Biochemist: What is the target, and where does the binder sit?

Structural biologist: It is an alpha-aspartyl dipeptidase from Lactobacillales, possibly just one domain of it. Our binder, a nanobody, sits on a patch made mostly of helices and loops. The structures and outcomes we discuss are all model predictions, untested by experiment.

Biochemist: Here is the target sequence: MKSSFLKKLENAKLLFISGGNTFYLLQELKRKNLLSLIFKQINQGLPFIGESAGAIILAPNIEYNKIMDNTELAPELIDYCSLGITNFYTLPHYIEFPFIETVQKTLTAYQAKLNLVPISNSEVIIMNDTSYEILK

And the starting nanobody: QVQLVESGGGLVRTGGSLRLSCAASGSEFGIEYAKWYRQAPGLQREWIATINAAGEAFYASSVEGRFTGSRENEETVYLYLNNLEPEDTAVYYCEVLFRWSPPTYWGQGTQVTVSS

Here is the predicted structure of the unmutated complex.
Amino acid sequence: MKSSFLKKLENAKLLFISGGNTFYLLQELKRKNLLSLIFKQINQGLPFIGESAGAIILAPNIEYNKIMDNTELAPELIDYCSLGITNFYTLPHYIEFPFIETVQKTLTAYQAKLNLVPISNSEVIIMNDTSYEILK
Amino acid sequence: QVQLVESGGGLVRTGGSLRLSCAASGSEFGIEYAKWYRQAPGLQREWIATINAAGEAFYASSVEGRFTGSRENEETVYLYLNNLEPEDTAVYYCEVLFRWSPPTYWGQGTQVTVSS
Repeated sequence: MKSSFLKKLENAKLLFISGGNTFYLLQELKRKNLLSLIFKQINQGLPFIGESAGAIILAPNIEYNKIMDNTELAPELIDYCSLGITNFYTLPHYIEFPFIETVQKTLTAYQAKLNLVPISNSEVIIMNDTSYEILK
Repeated sequence: QVQLVESGGGLVRTGGSLRLSCAASGSEFGIEYAKWYRQAPGLQREWIATINAAGEAFYASSVEGRFTGSRENEETVYLYLNNLEPEDTAVYYCEVLFRWSPPTYWGQGTQVTVSS
């Protein structure tokens, strides 16, 4: 599977990463040495779609998500440095049950420190090079 | 006020080496990531390397194996350019994102010229 997946990723015309626990996702990507390959493919023009955790890992660091996701699911993750494809920090599930309280706590803790970009489940961030646009 | 200074460029013969430096000052916080780009005359700017706060480095295929990025400390990153070829001639830029500081910053660039 690992060898077959690596070949599929290298030949892919589109990469989609869906939800789940963000810290576990990052841990597994680092353990499998997939982070550098994904970074390289995106920067060389591979279209990428990230949903929930898949959107968050595009940020420079995922520490801000610790209020919304359980870090205990990633006990081997020793640092929270992520892809850094974006210079902003996507905050998904904005005003969405059951995340209302944890999203608000995240905003309170990080809004003054980070360029948080809140999006609801019905919104999409379209990113070009250095700018982004939110579609509803 | 934040300042970024790239340095270490110059004229070198084919096969030679240079060490580029991107040094930050005036930020209350350290570098979250540094990205290196280059731009040759008449061409679009090309991403070549990223170094993050954990010291992980990522490279474009065009330079992988020849260039090495490293983190000296919270304010300075290096890019080691080895086995240089005339095609590596360009102005090299760093882009820095500081931890807890939303905007990225760019240096003025440092010229690398590789002669045959």

Numbering runs sequentially along each chain, with no antibody scheme. Every mutation is in the nanobody and is compared with the best design so far. What does Y59->V do in CDR2?

Structural biologist: Y59 only grazes the target's K40. The variant scores below the starting design. Valine grazes K40 too, so the contacts don't explain the drop.

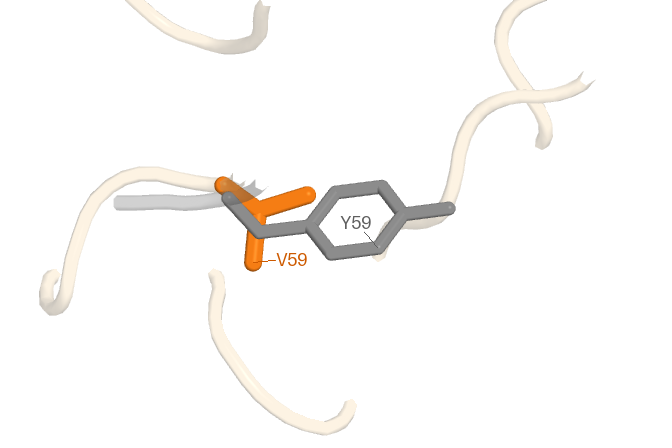
Y59->V, with no target residue near enough to draw; close-ups show the old side chain in gray, the new in orange and target residues in blue. Each close-up shows one of several predicted models, with close polar atoms joined by dashes; the text follows the consensus of the predictions, so the two can differ.

Biochemist: And T104->Y, in CDR3?

Structural biologist: T104 rests against the target's N87. This mutation is expected to reduce affinity sharply. The nanobody can no longer be placed reliably, perhaps because a large ring doesn't fit where threonine did.

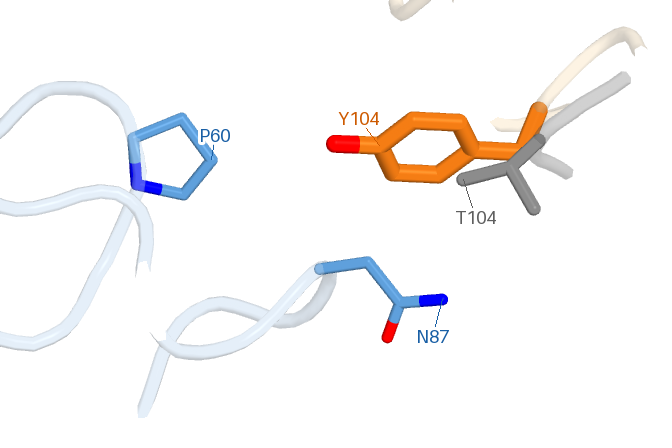
T104->Y beside target residues P60 and N87.

Biochemist: What about K35->Q in CDR1, with A54->R and E56->K in CDR2?

Structural biologist: K35 hydrogen-bonds to the backbone of the target's G84, and A54 lies against its D79 and C81. E56 forms a salt bridge with the target's K30, though it also sits near the like-charged D79. The variant scores far below the start, with no dependable binding position. Lysine at 56 could repel K30, but any of the mutations might be responsible.

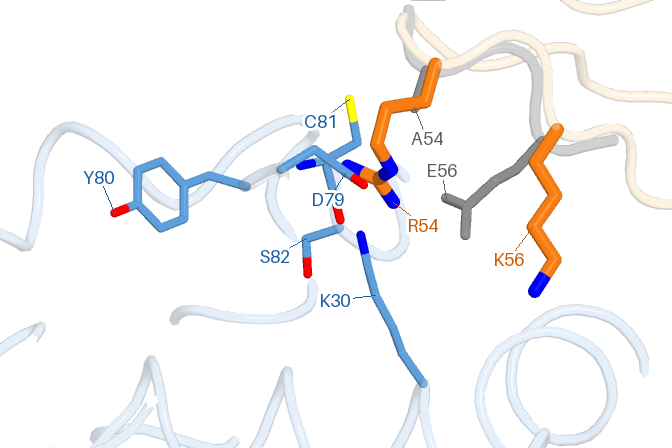
A54->R and E56->K, overlaid on the earlier pose, near target K30, D79 and C81.

Biochemist: Suppose CDR3 takes L97->I, R99->L and P102->T.

Structural biologist: On the target, L97 touches P60, R99 makes a salt bridge with E63, and P102 brushes N87, K113 and N115. Together they are expected to reduce affinity greatly, and the placement becomes uncertain. Leucine cannot form that salt bridge, which is a plausible cause but not an isolated one.

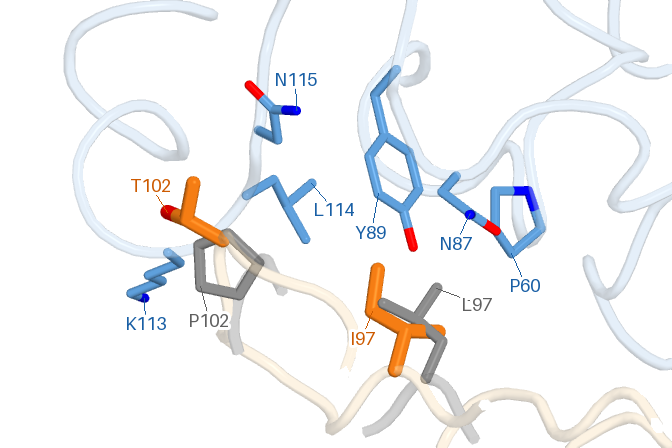
P102->T and L97->I near target P60, N87, K113 and N115.

Biochemist: How does F58->V fare in CDR2?

Structural biologist: F58 lies against the target's L35, S36 and F39, a largely hydrophobic helical patch. Valine scores far below it and leaves no convincing complex. It is probably too small to cover that surface, despite being hydrophobic.

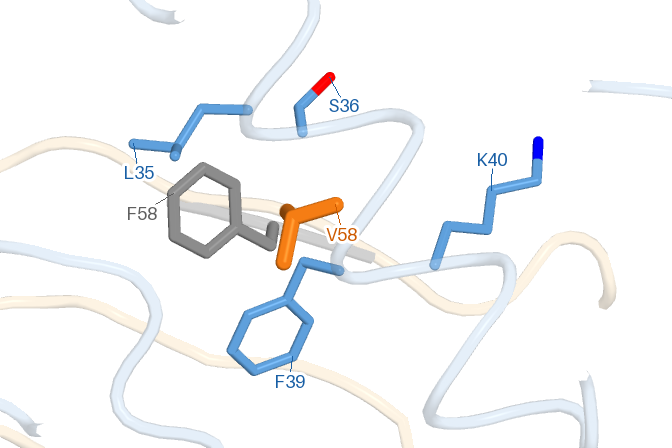
F58->V, overlaid on the earlier pose, facing target L35, S36 and F39.

Biochemist: And N52->H, in the same loop?

Structural biologist: N52 nestles against the target's C81. Histidine is expected to reduce affinity steeply. No trustworthy arrangement emerges, and my inference is that the ring crowds the target loop.

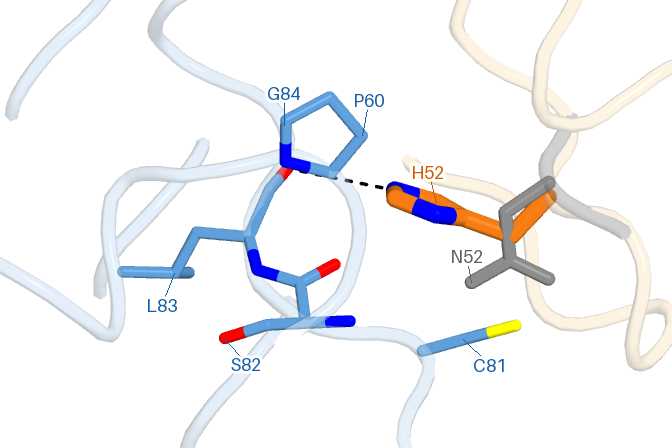
N52->H beside target C81, S82, L83 and G84.

Biochemist: What happens with Y59->K?

Structural biologist: The tyrosine, again, has only a glancing contact with the target's K40. This variant scores below the start. Lysine keeps that contact, while the nanobody's Y33 gains the target's N87 and its K35 bonds to the I85 backbone. However, N52 leaves C81, and E56 moves away from both K30 and D79. Position 59 may influence how CDR2 sits.

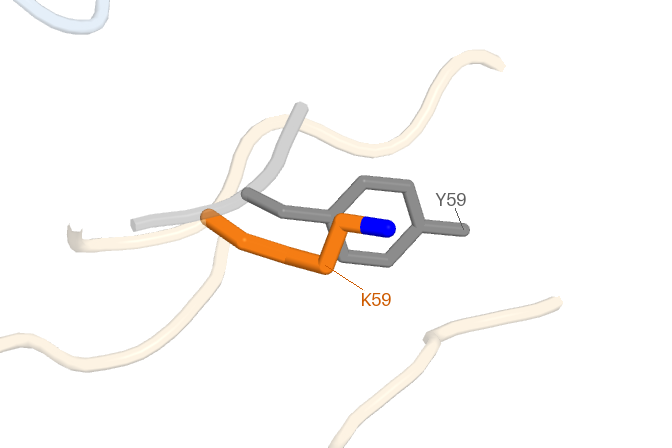
Y59->K, with no target residue near enough to draw.

Biochemist: Take T50->A, F58->Q and Y59->N together.

Structural biologist: In CDR2, T50 and F58 share the target's F39, F58 also covers L35 and S36, and Y59 skims K40. The combination scores far below the start, and its position on the target is unresolved. Stripping cover from the hydrophobic patch would fit the valine result at 58, though I can't divide the blame.

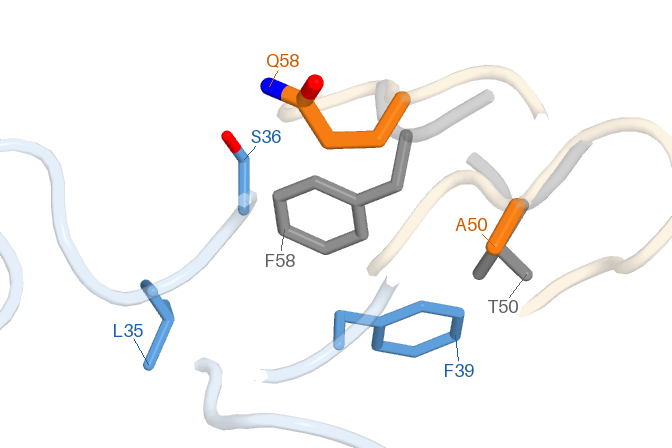
F58->Q and T50->A, overlaid on the earlier pose, facing target L35, S36 and F39.

Biochemist: What about Y59->H?

Structural biologist: That replaces the tyrosine at the edge of the target's K40 with a smaller ring, and it is expected to reduce affinity. The light contact remains, but the nanobody's E56 again parts from K30 and D79. Valine lost ground without that shift, so a more general explanation may be that tyrosine supports the nanobody's own structure.

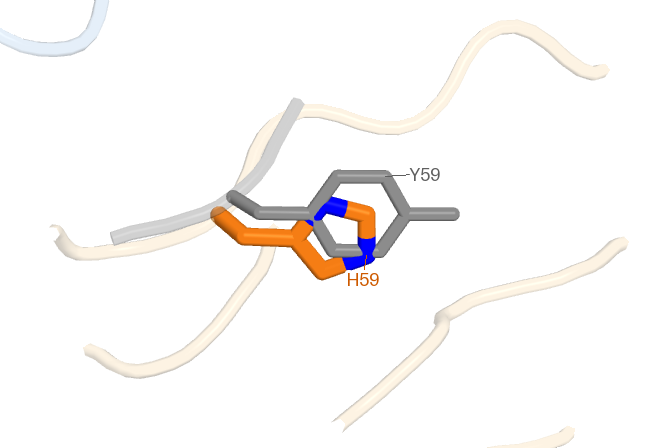
Y59->H, with no target residue near enough to draw.

Biochemist: How about Y33->F in CDR1, with E56->D and F58->Y?

Structural biologist: On the target, Y33 touches P60 and G84, E56 pairs with K30, and F58 covers L35, S36 and F39. The variant scores below the start. F33 trades G84 for N87, and the nanobody's K35 gains a bond to the I85 backbone. D56 has no lasting contact, and Y58 loses L35. Aspartate may be too short to reach K30, but its effect isn't separated from the others.

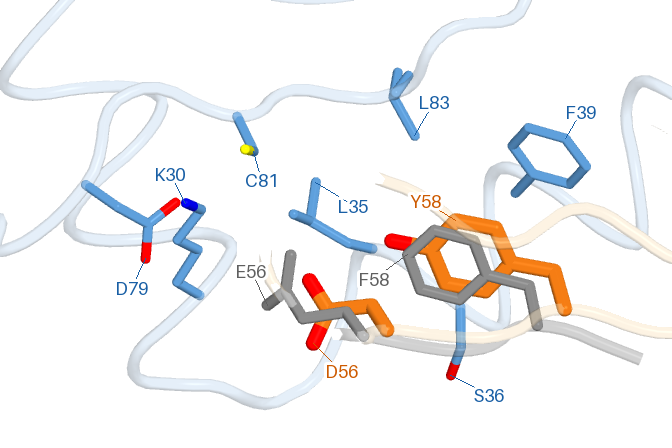
F58->Y and E56->D near target K30, L35, S36, F39 and D79.

Biochemist: And R99->H alone?

Structural biologist: R99 supplies the salt bridge to the target's E63. With histidine, the design scores far below the start and has no reliable docking position. Histidine is shorter and mostly uncharged, so this site probably needs a long, positive side chain.

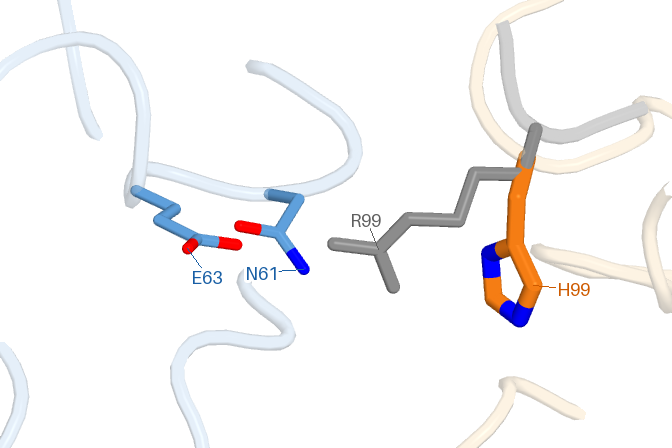
R99->H near target N61 and E63.

Biochemist: What do E32->Q, R99->S and P103->E do?

Structural biologist: E32 in CDR1 lies against the target's N61 and hydrogen-bonds to it. R99 pairs with E63, while P103 in CDR3 has no lasting target contact. The set is expected to reduce affinity severely, with no clear bound arrangement. Losing the arginine could be enough, so this says little about the other mutations.

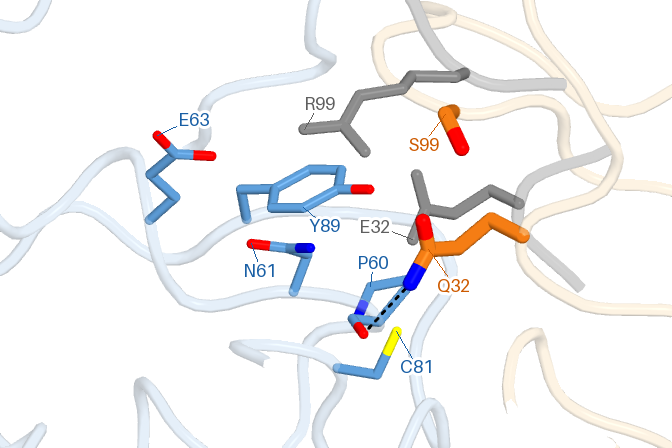
E32->Q and R99->S near target P60, N61 and E63.

Biochemist: Consider N52->I, F58->S and L97->I.

Structural biologist: N52 meets the target's C81, F58 the patch around F39, and L97 the ring of P60. This variant scores far below the start and can't be positioned with confidence. Serine probably leaves the hydrophobic patch bare, though the isoleucines may also contribute.

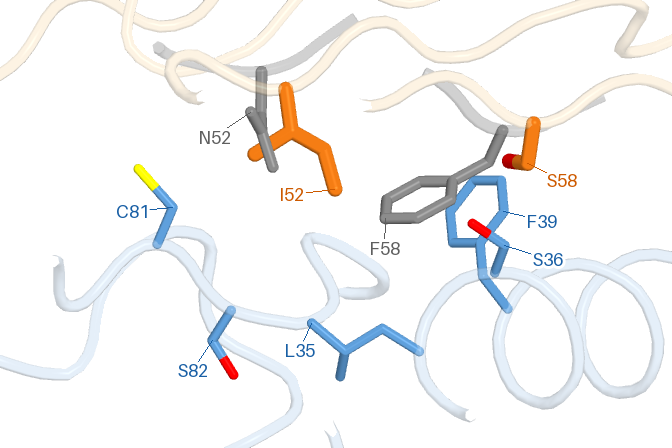
F58->S and N52->I near target L35, S36, F39 and C81.

Biochemist: What about Y33->W, K35->E and A53->F?

Structural biologist: Y33 touches the target's P60 and G84, K35 bonds to the G84 backbone, and A53 in CDR2 just reaches C81. A large reduction in affinity is expected, and no credible complex forms in the prediction. Glutamate cannot donate a hydrogen bond to a backbone carbonyl as lysine can, and the added rings may crowd the loops. Either could matter.

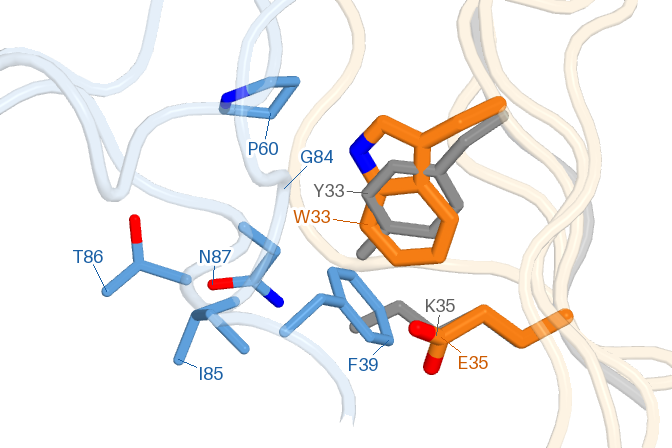
Y33->W and K35->E, overlaid on the earlier pose, near target P60, G84, I85 and N87.

Biochemist: And P103->E by itself?

Structural biologist: P103 makes no steady contact with the target. The variant scores above the start and becomes the best design so far, so E103 is carried forward. Glutamate makes no steady contact either, but the nanobody's S101 gains a backbone-to-backbone hydrogen bond with the target's K113. Removing a rigid proline may let CDR3 settle closer.

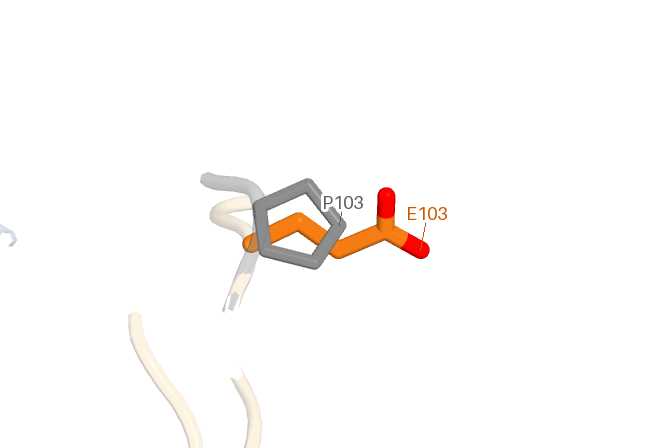
P103->E, with no target residue near enough to draw.

Biochemist: On that background, what do Y33->R, T50->G and S101->H do?

Structural biologist: Here Y33 touches the target's P60, T50 meets F39, and S101 has its backbone bond to K113. The variant scores below the best design so far. R33 bonds to the G84 backbone, and the framework's W47 and S61 gain contacts with the target's K40 and Q44. But G50 loses F39, H101 only brushes K113, and E32 sits less snugly against N61. Those losses may outweigh the gains.

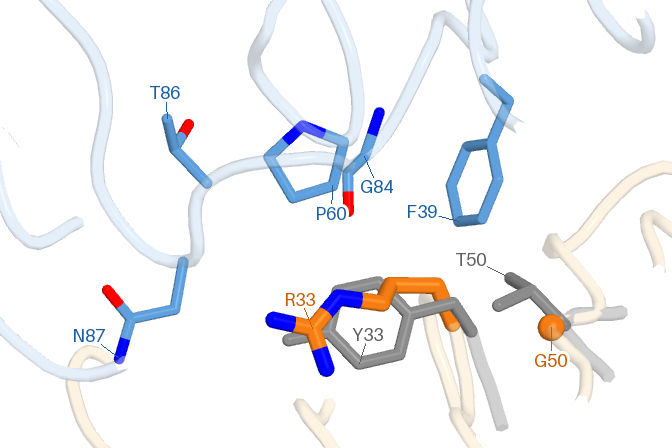
Y33->R and T50->G near target F39, P60, G84 and N87.

Biochemist: What about Y33->R with F58->W and L97->I?

Structural biologist: Y33 and L97 both touch the target's P60, and F58 covers L35, S36 and F39. This combination is expected to enhance affinity, and it is carried forward as the best design so far. R33 lies against G84 and hydrogen-bonds to the G84 and T86 backbones and to N87. W58 keeps the old patch, adds L83 and hydrogen-bonds to S36, while I97 touches N87.

Elsewhere in the nanobody, K35 shifts from the target's G84 to I85, E95 bonds to N87, and P102 settles against N115. Arginine's hydrogen-bond donors plausibly suit the exposed loop, and tryptophan's larger ring the hydrophobic patch. No mutation earns the credit alone, since R33 and I97 also appear in variants that scored lower.

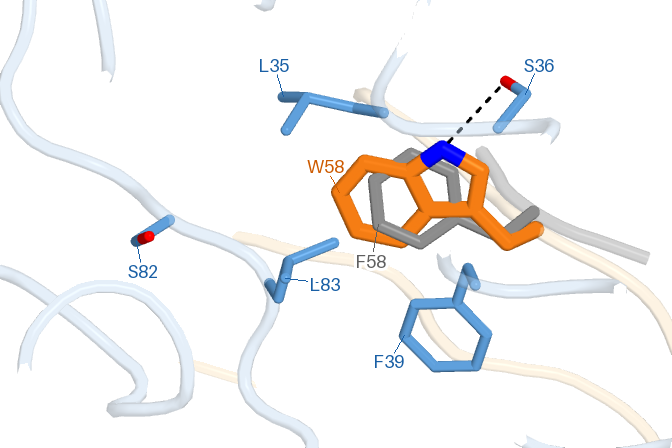
F58->W facing target L35, S36, F39 and L83.

Biochemist: And K35->S in that design?

Structural biologist: K35 now lies along the target's I85 and hydrogen-bonds to its backbone. Serine scores below it, so lysine stays. S35 makes no lasting contact, and the nanobody's R33 and E95 both lose their bonds to N87, although its S61 and R99 gain bonds to the target's Q44 and N61. The long lysine probably both reaches the loop and helps organize its neighbours.

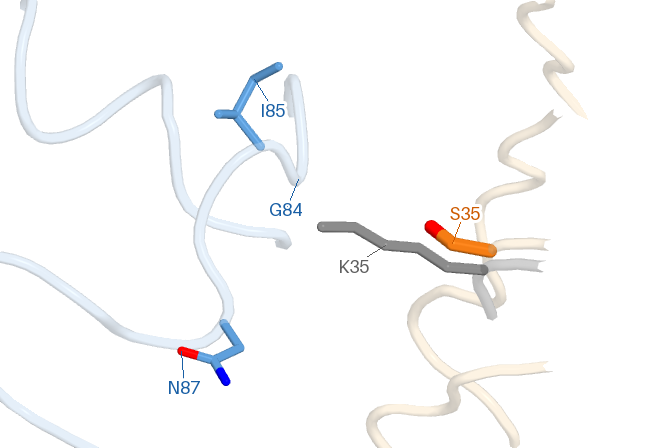
K35->S near target G84, I85 and N87.

Biochemist: Which design comes out best overall?

Structural biologist: The one carrying Y33->R, F58->W, L97->I and P103->E. It scores far above the start, though its predicted interface is only moderately confident.

Its sequence is: QVQLVESGGGLVRTGGSLRLSCAASGSEFGIERAKWYRQAPGLQREWIATINAAGEAWYASSVEGRFTGSRENEETVYLYLNNLEPEDTAVYYCEVIFRWSPETYWGQGTQVTVSS

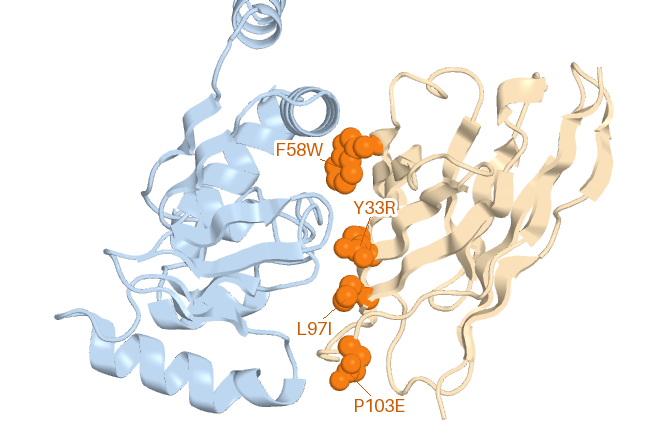
The whole final complex, with the target in pale blue, the nanobody in pale orange and side chains that differ from the start as orange spheres.

Biochemist: So what does this target want from a binder?

Structural biologist: The predictions favor a large aromatic at nanobody position 58 over the target's L35, S36 and F39, with W47 and T50 alongside. They favor long, positive hydrogen-bond donors at 33 and 35 for the target's loop from G84 to N87, and arginine at 99 opposite its E63. Support for R33 and W58 comes only as a package with I97.

The best design also keeps E32 at the target's N61, E56 at K30, E64 at K40, and W100 against Y110, K113 and L114. Away from direct contact, the predictions prefer tyrosine at 59 and glutamate over proline at 103. They argue against shrinking 35 or 58, removing the charge at 99, or putting bulky rings at 52 or 104.